Design review of a minibinder against a Bacteroides Rpn family nuclease

The target is an Rpn family recombination-promoting nuclease/putative transposase from Bacteroides, possibly a single domain of it.

Target sequence: MAKFINPFTDVGFKKIFGQEVSKDLLIDFLNDLLVEEKSITDITFLDKEVLPEYMGDRGVIYDIYCTTENGEQFIVEMQNRQQVNFRERALYYLSHAVSRQGEKGADWRFNLKAVYGVFFMNFRLENMPHKLRTDIVLSDRDTHEQFSDKLRFIFIELPSFTKEEAECVTDFDRWIYVLKNMETLNR

Starting binder: MEEEEKIEELEEEMDELAEKIGELLLYYLQNFRNLSEEERKEFKKAIRKLAEELREIDEELEEEEER

The two are predicted to dock like this:
């Protein structure tokens, strides 16, 4: 089995998925990822560099940052190496996108749009069951009932994908297959 | 001046390659069930070649930007 290495450079990932001319590719992916949940027809790319707005604000730079026709926001990241405090970084990134929706003035009533973080990883999450897809929501600790639909993390552990091409029966499987196996195609 | 023109040229080449790769990926994913095993192999070979070209241009761009 070929060892999985990043199928795209950081620049390549952004160029292929993060440009207007390629938006149909990203829309196709998001609809496959969220099959039976969403039917996205259009997206608008947002400024990936979010500068600090106040003293103490760090700012962030996203790989891909976009909004749907309904105002829902997507952050899509490719992570080739495990970083220290990766889970905390993911939390910071999405929380920043949520908090930036705030508007000055009496008329804004916290009408938040959902923020989705999608993280492709060439490593496995620590202290979690190892599986291809880990879907994280805010929930009550005892009942597991979802508290809010405004913050969602989806982690995709590429090393946990072991299907051969013929075993890929869903569009999502085929997407992951291609992403995982691009390194072997470069040979 | 010549350096700035070269950087712009390389960025345009990267954009064109990224667009081609995206188009091929979308075609492959949308038509997977209708492609033969041989056609899928040829598609993957084409993508590999374009990805190698993209990497080469990215390396050249990094060299120009370090000057």
């Amino acid at each position: 089995m070929a060892k999985f290495i990043n199928p795209f450079t950081d620049v390549g990932f952004k160029k292929i998925f993060g440009q207007e001319v390629s938006k149909d590719l990203l829309i196709d992916f998001l609809n496959d990822l969220l099959v039976e949940e969403k039917s996205i027809t259009d997206i608008t790319f947002l400024d990936k560099e979010v500068l600090p707005e106040y003293m103490g604000d760090r700012g962030v730079i996203y790989d891909i940052y976009c909004t749907t026709e309904n105002g829902e926001q997507f952050i899509v990241e490719m992570q080739n190496r495990q970083q220290v405090n990766f889970r905390e970084r993911a939390l910071y990134y999405l929380s920043h996108a949520v908090s930036r929706q705030g508007e000055k003035g009496a008329d804004w009533r916290f009408n938040l749009k959902a923020v989705y973080g999608v993280f492709f990883m060439n490593f496995r999450l620590e202290n979690m069951p190892h599986k291809l897809r880990t879907d994280i929501v805010l929930s009550d600790r005892d009942t597991h009932e979802q508290f809010s639909d405004k913050l969602r993390f989806i982690f995709i552990e590429l090393p946990s994908f072991t299907k051969e091409e013929a075993e890929c029966v869903t569009d999502f499987d085929r997407w992951i297959y291609v992403l995982k196996n691009m390194e072997t195609l470069n040979r | 001046m010549e350096e700035e023109e070269k950087i712009e040229e390389l960025e345009e080449e990267m954009d064109e390659l990224a667009e081609k790769i995206g188009e091929l990926l979308l075609y492959y994913l949308q038509n997977f069930r209708n492609l033969s095993e041989e056609e899928r192999k040829e598609f993957k070979k084409a993508i590999r070649k374009l990805a190698e070209e993209l990497r080469e241009i990215d390396e050249e761009l990094e060299e120009e930007e370090e000057r």

All structures and effects on binding described here are computed predictions, not measurements.

Step 1. M14E puts an acid in place of a methionine on the binder's first helix. The starting design has no reliable docked position, so M14 has no known partners. The variant scores level with the parent, remains unplaced and is dropped.

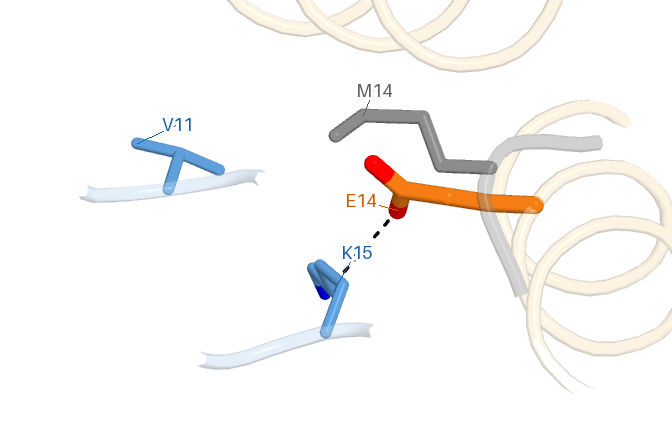
M14E near target V11 and K15, with the old side chain in gray, the new one in orange and target residues in blue. The close-ups each come from a single predicted structure, whose polar contacts are dashed; the text goes by what most predictions agree on, which may be fewer bonds.

Step 2. D15E/A18I enlarges two first-helix residues, neither with assignable contacts. Predicted binding is essentially unchanged. E15 meets target V21 and I18 meets target Q19 and V21, but these loop contacts bring no evident benefit, and the parent stays.

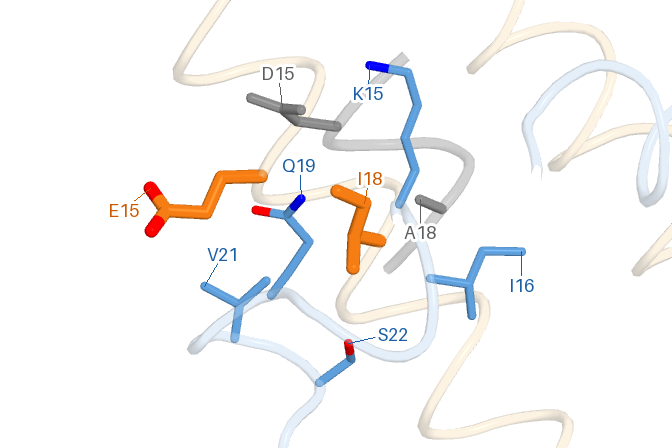
D15E/A18I with target K15, I16, Q19, V21 and S22.

Step 3. M14A trims the still unplaced methionine to a methyl group. The result scores about the same as the parent. As with glutamate, no dependable pose emerges, and M14 stays.

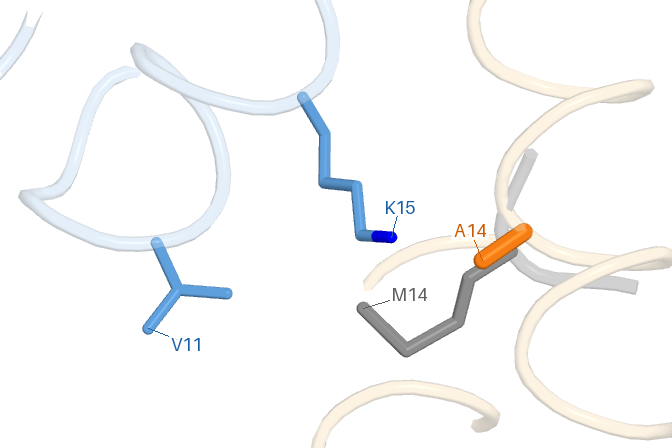
M14A near target V11 and K15.

Step 4. D15S removes a first-helix charge that has no established partner. Predicted binding hardly moves. The docking remains uncertain, and the edit is set aside.

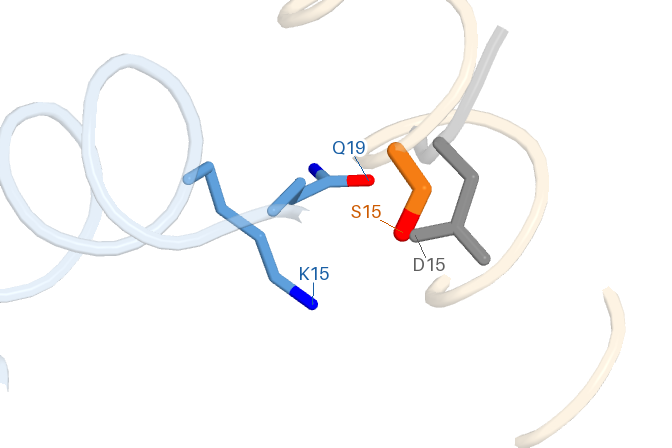
D15S near target K15 and Q19.

Step 5. K44M replaces a second-helix lysine, also without defined contacts, with a flexible nonpolar residue. This is predicted to improve binding and is carried forward. The binder now has a credible pose, with M44 against target V178 and N181. Methionine probably lies on this partly hydrophobic helix more readily than a charged lysine can.

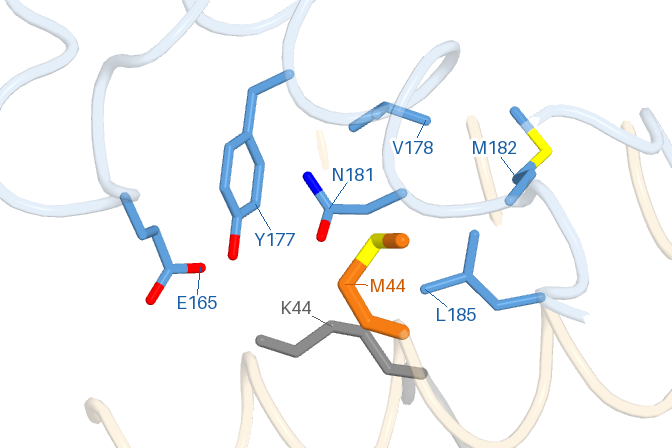
K44M with target Y177, V178, N181 and M182.

Step 6. L25I/R48Q alters both helices. Binder L25 rests on target L25, V178 and M182, while R48 hydrogen-bonds to the backbone of target N181 and leans on target M182. The pair scores above the parent and replaces it. Both new residues keep those contacts, M44 adds target Y177, and binder A51 leaves target P7. A closer fit along the target helix is plausible, but neither edit can be credited alone.

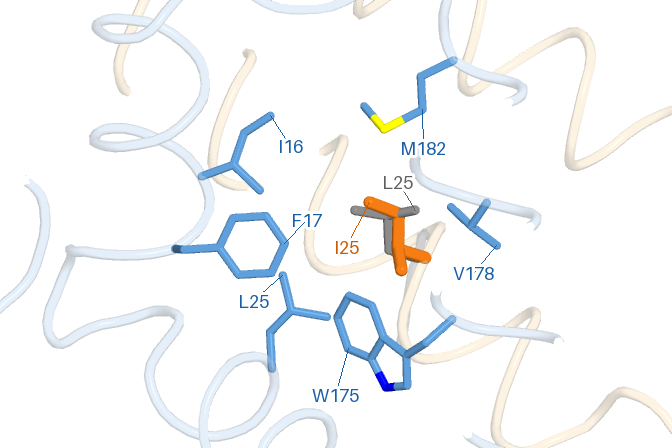
L25I with target L25, W175, V178 and M182.

Step 7. D58T changes a second-helix aspartate that lies against target V11. It scores on a par with the parent and is not kept. T58 touches target I5 instead, apparently an even trade.

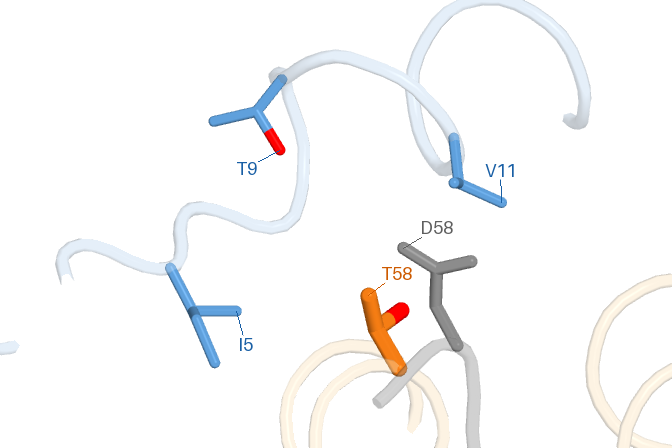
D58T with target I5, T9 and V11.

Step 8. F32L removes a first-helix ring that sits against target E165 and R174. The edit is predicted to weaken binding, so F32 stays. Leucine reaches only R174 here, suggesting that the broad ring covers these long side chains better.

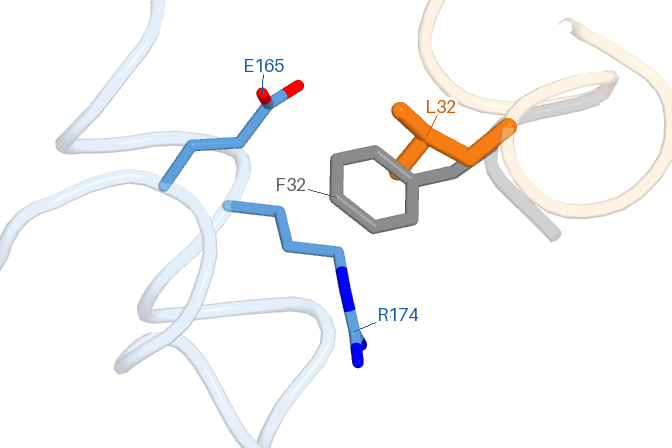
F32L with target E165 and R174.

Step 9. L29V shortens a first-helix residue in contact with target R174, W175 and V178. Valine scores above leucine and joins the parent. It keeps R174 and W175 and exchanges V178 for target D171. Binder Q30 gains a hydrogen bond to target D28 and R55 a salt bridge with target E183, while M14 leaves target V11. The smaller side chain may let the whole binder settle more favorably.

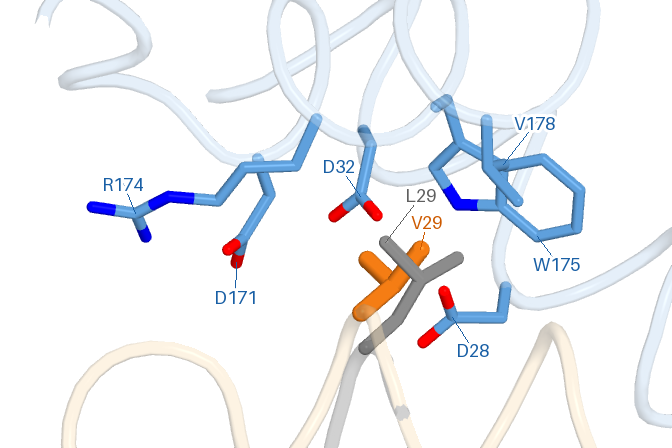
L29V with target D171, R174, W175 and V178.

Step 10. A18F/G22I/D58S adds bulk to the first helix and trims the second. A18 sits on target K15 and I16, G22 grazes target I16 and L25, and D58 touches target V11. The variant scores far below the parent and is discarded. F18 keeps alanine's partners, I22 meets target S22 and L25, and S58 has no lasting contact. The pose shifts, separating binder M14, D15 and I21 from target K15, Q19 and I16, respectively. Crowding at 18 or 22 is a likely cause, though no edit is tested alone.

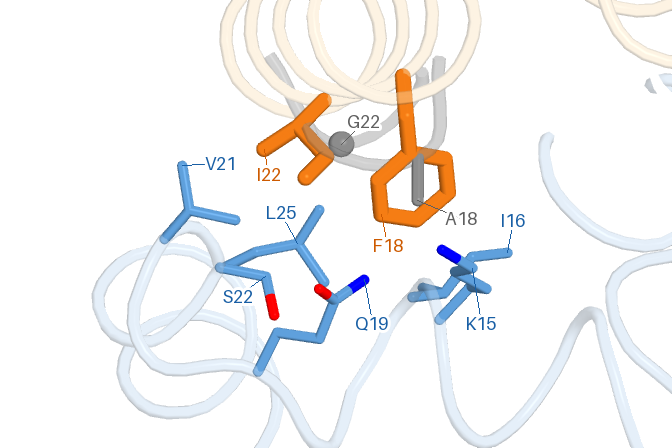
A18F and G22I with target K15, I16, S22 and L25.

Step 11. D58E lengthens the acid beside target V11. Predicted binding is about the same, and the parent stands. E58 keeps V11 and hydrogen-bonds to target T9, while binder M14 and D15 gain packing on target V11 and K15. The extra contacts do not explain the flat outcome.

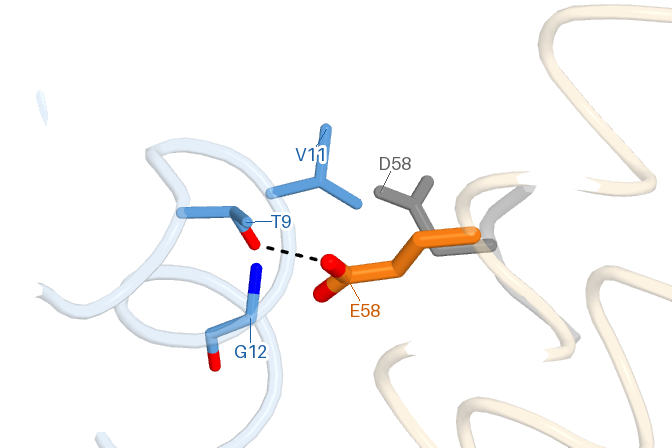
D58E with target T9, V11 and G12.

Step 12. F32D/Q48M replaces the ring on target E165 and R174, along with the glutamine bonded to the target N181 backbone. Together they are predicted to impair binding and are dropped. D32 forms a salt bridge with R174 but loses E165. M48 lies on target N181, M182 and L185 without the hydrogen bond, and binder D15 loses its backbone bond to target Q19. Losing the ring probably contributes, as in step 8, but Q48M may also carry a cost.

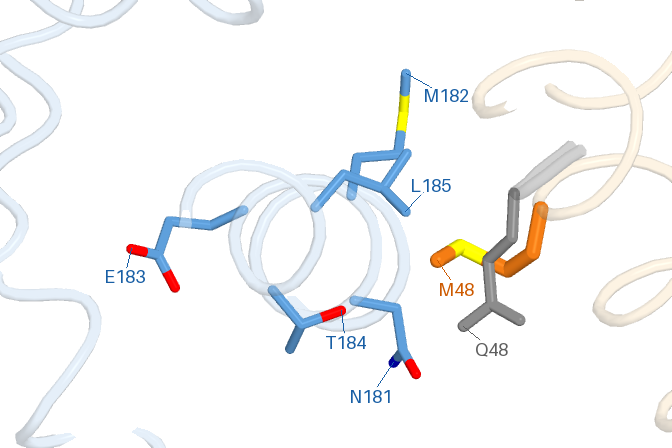
Q48M with target N181, M182 and L185.

Step 13. F32L/L54F/R55Y combines the leucine from step 8 with two aromatics on the second helix. In the parent, F32 covers target E165 and R174, L54 brushes target G12 and I16, and R55 pairs with target E183. The combination is predicted to weaken binding greatly and is not kept. L32 retains both partners this time, F54 presses on target V11, G12 and K15, and Y55 hydrogen-bonds to target P7 and T9. The E183 salt bridge disappears, as do binder M14's contact with target K15 and D58's with target V11. The lost charge pair and added bulk may compound the cost of F32L.

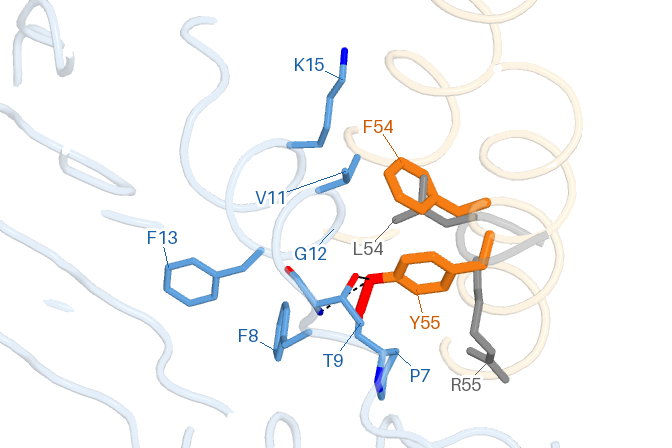
L54F and R55Y with target P7, T9, V11, G12 and K15.

Step 14. I21M/G22M/A51I changes I21, which touches target I16, its neighbor G22, which skims target I16 and L25, and second-helix A51, which sits on target M182 and E183. This design scores far below the parent, which remains in place. M21 has no stable partner, M22 reaches target S22, D24 and L25, and I51 adds target I16. Binder D15 loses its bonds to target K15 and Q19, and A18 leaves K15. As in step 10, bulk at 22 may pry the first helix away, although the other edits could share the blame.

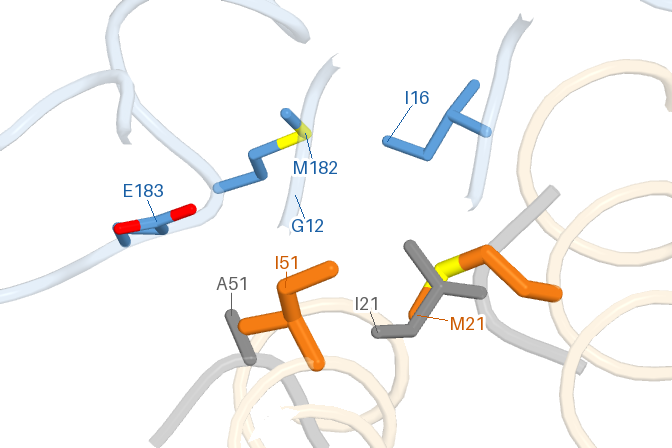
I21M and A51I with target G12, I16, M182 and E183.

Step 15. Q30K/R33D/E52Q redistributes charge. On the first helix, Q30 hydrogen-bonds to target D28 and R33 lies near the like-charged target R174. On the second, E52 has no regular partner. The edits are predicted to strengthen binding and are kept. K30 rests on D28 and forms salt bridges with target D32 and D171, D33 pairs with R174, and Q52 stays free. Binder L26 gains target W175 and leaves target D24, while I25 loses target L25. Better charge matching is the likely reason, though the individual contributions are unresolved.

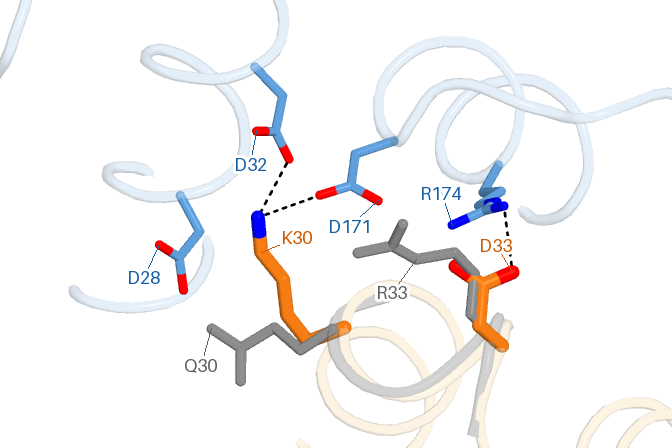
Q30K and R33D with target D28, D32, D171 and R174.

The best design carries L25I/L29V/Q30K/R33D/K44M/R48Q/E52Q. It scores far above the start and has a confidently predicted interface.

Final binder: MEEEEKIEELEEEMDELAEKIGELILYYVKNFDNLSEEERKEFMKAIQKLAQELREIDEELEEEEER

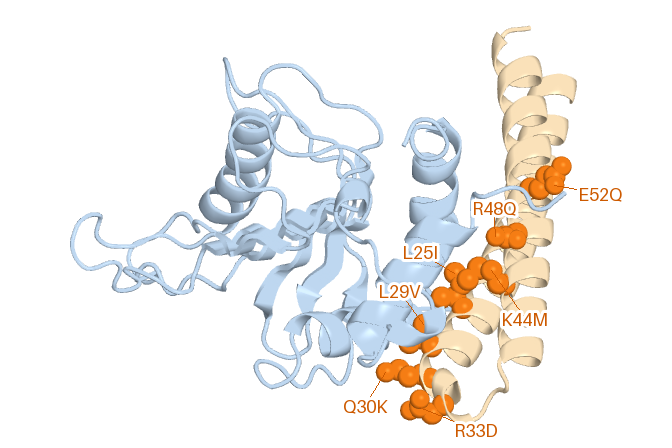
The final complex, with the target in pale blue, the binder in pale orange and side chains that differ from the start as orange spheres.

The predictions favor a nonpolar core against target W175, Y177, V178 and M182, supplied by binder I25, L26, V29, M44, I47 and A51. Methionine at 44, compact valine at 29 and an aromatic ring at 32 each have support from a single edit. Binder Y28 and R40 also engage target E165, and Q48 bonds to the target N181 backbone.

Around that core, the favored design matches the target's charges, with binder K30 facing target D32 and D171, D33 facing target R174, R55 facing target E183, and D15 facing target K15. Position 58 tolerates aspartate, glutamate or threonine. Bulk at binder 18, 22, 51 and 54 and a positive charge at 33 look best avoided, although that evidence comes only from combined edits.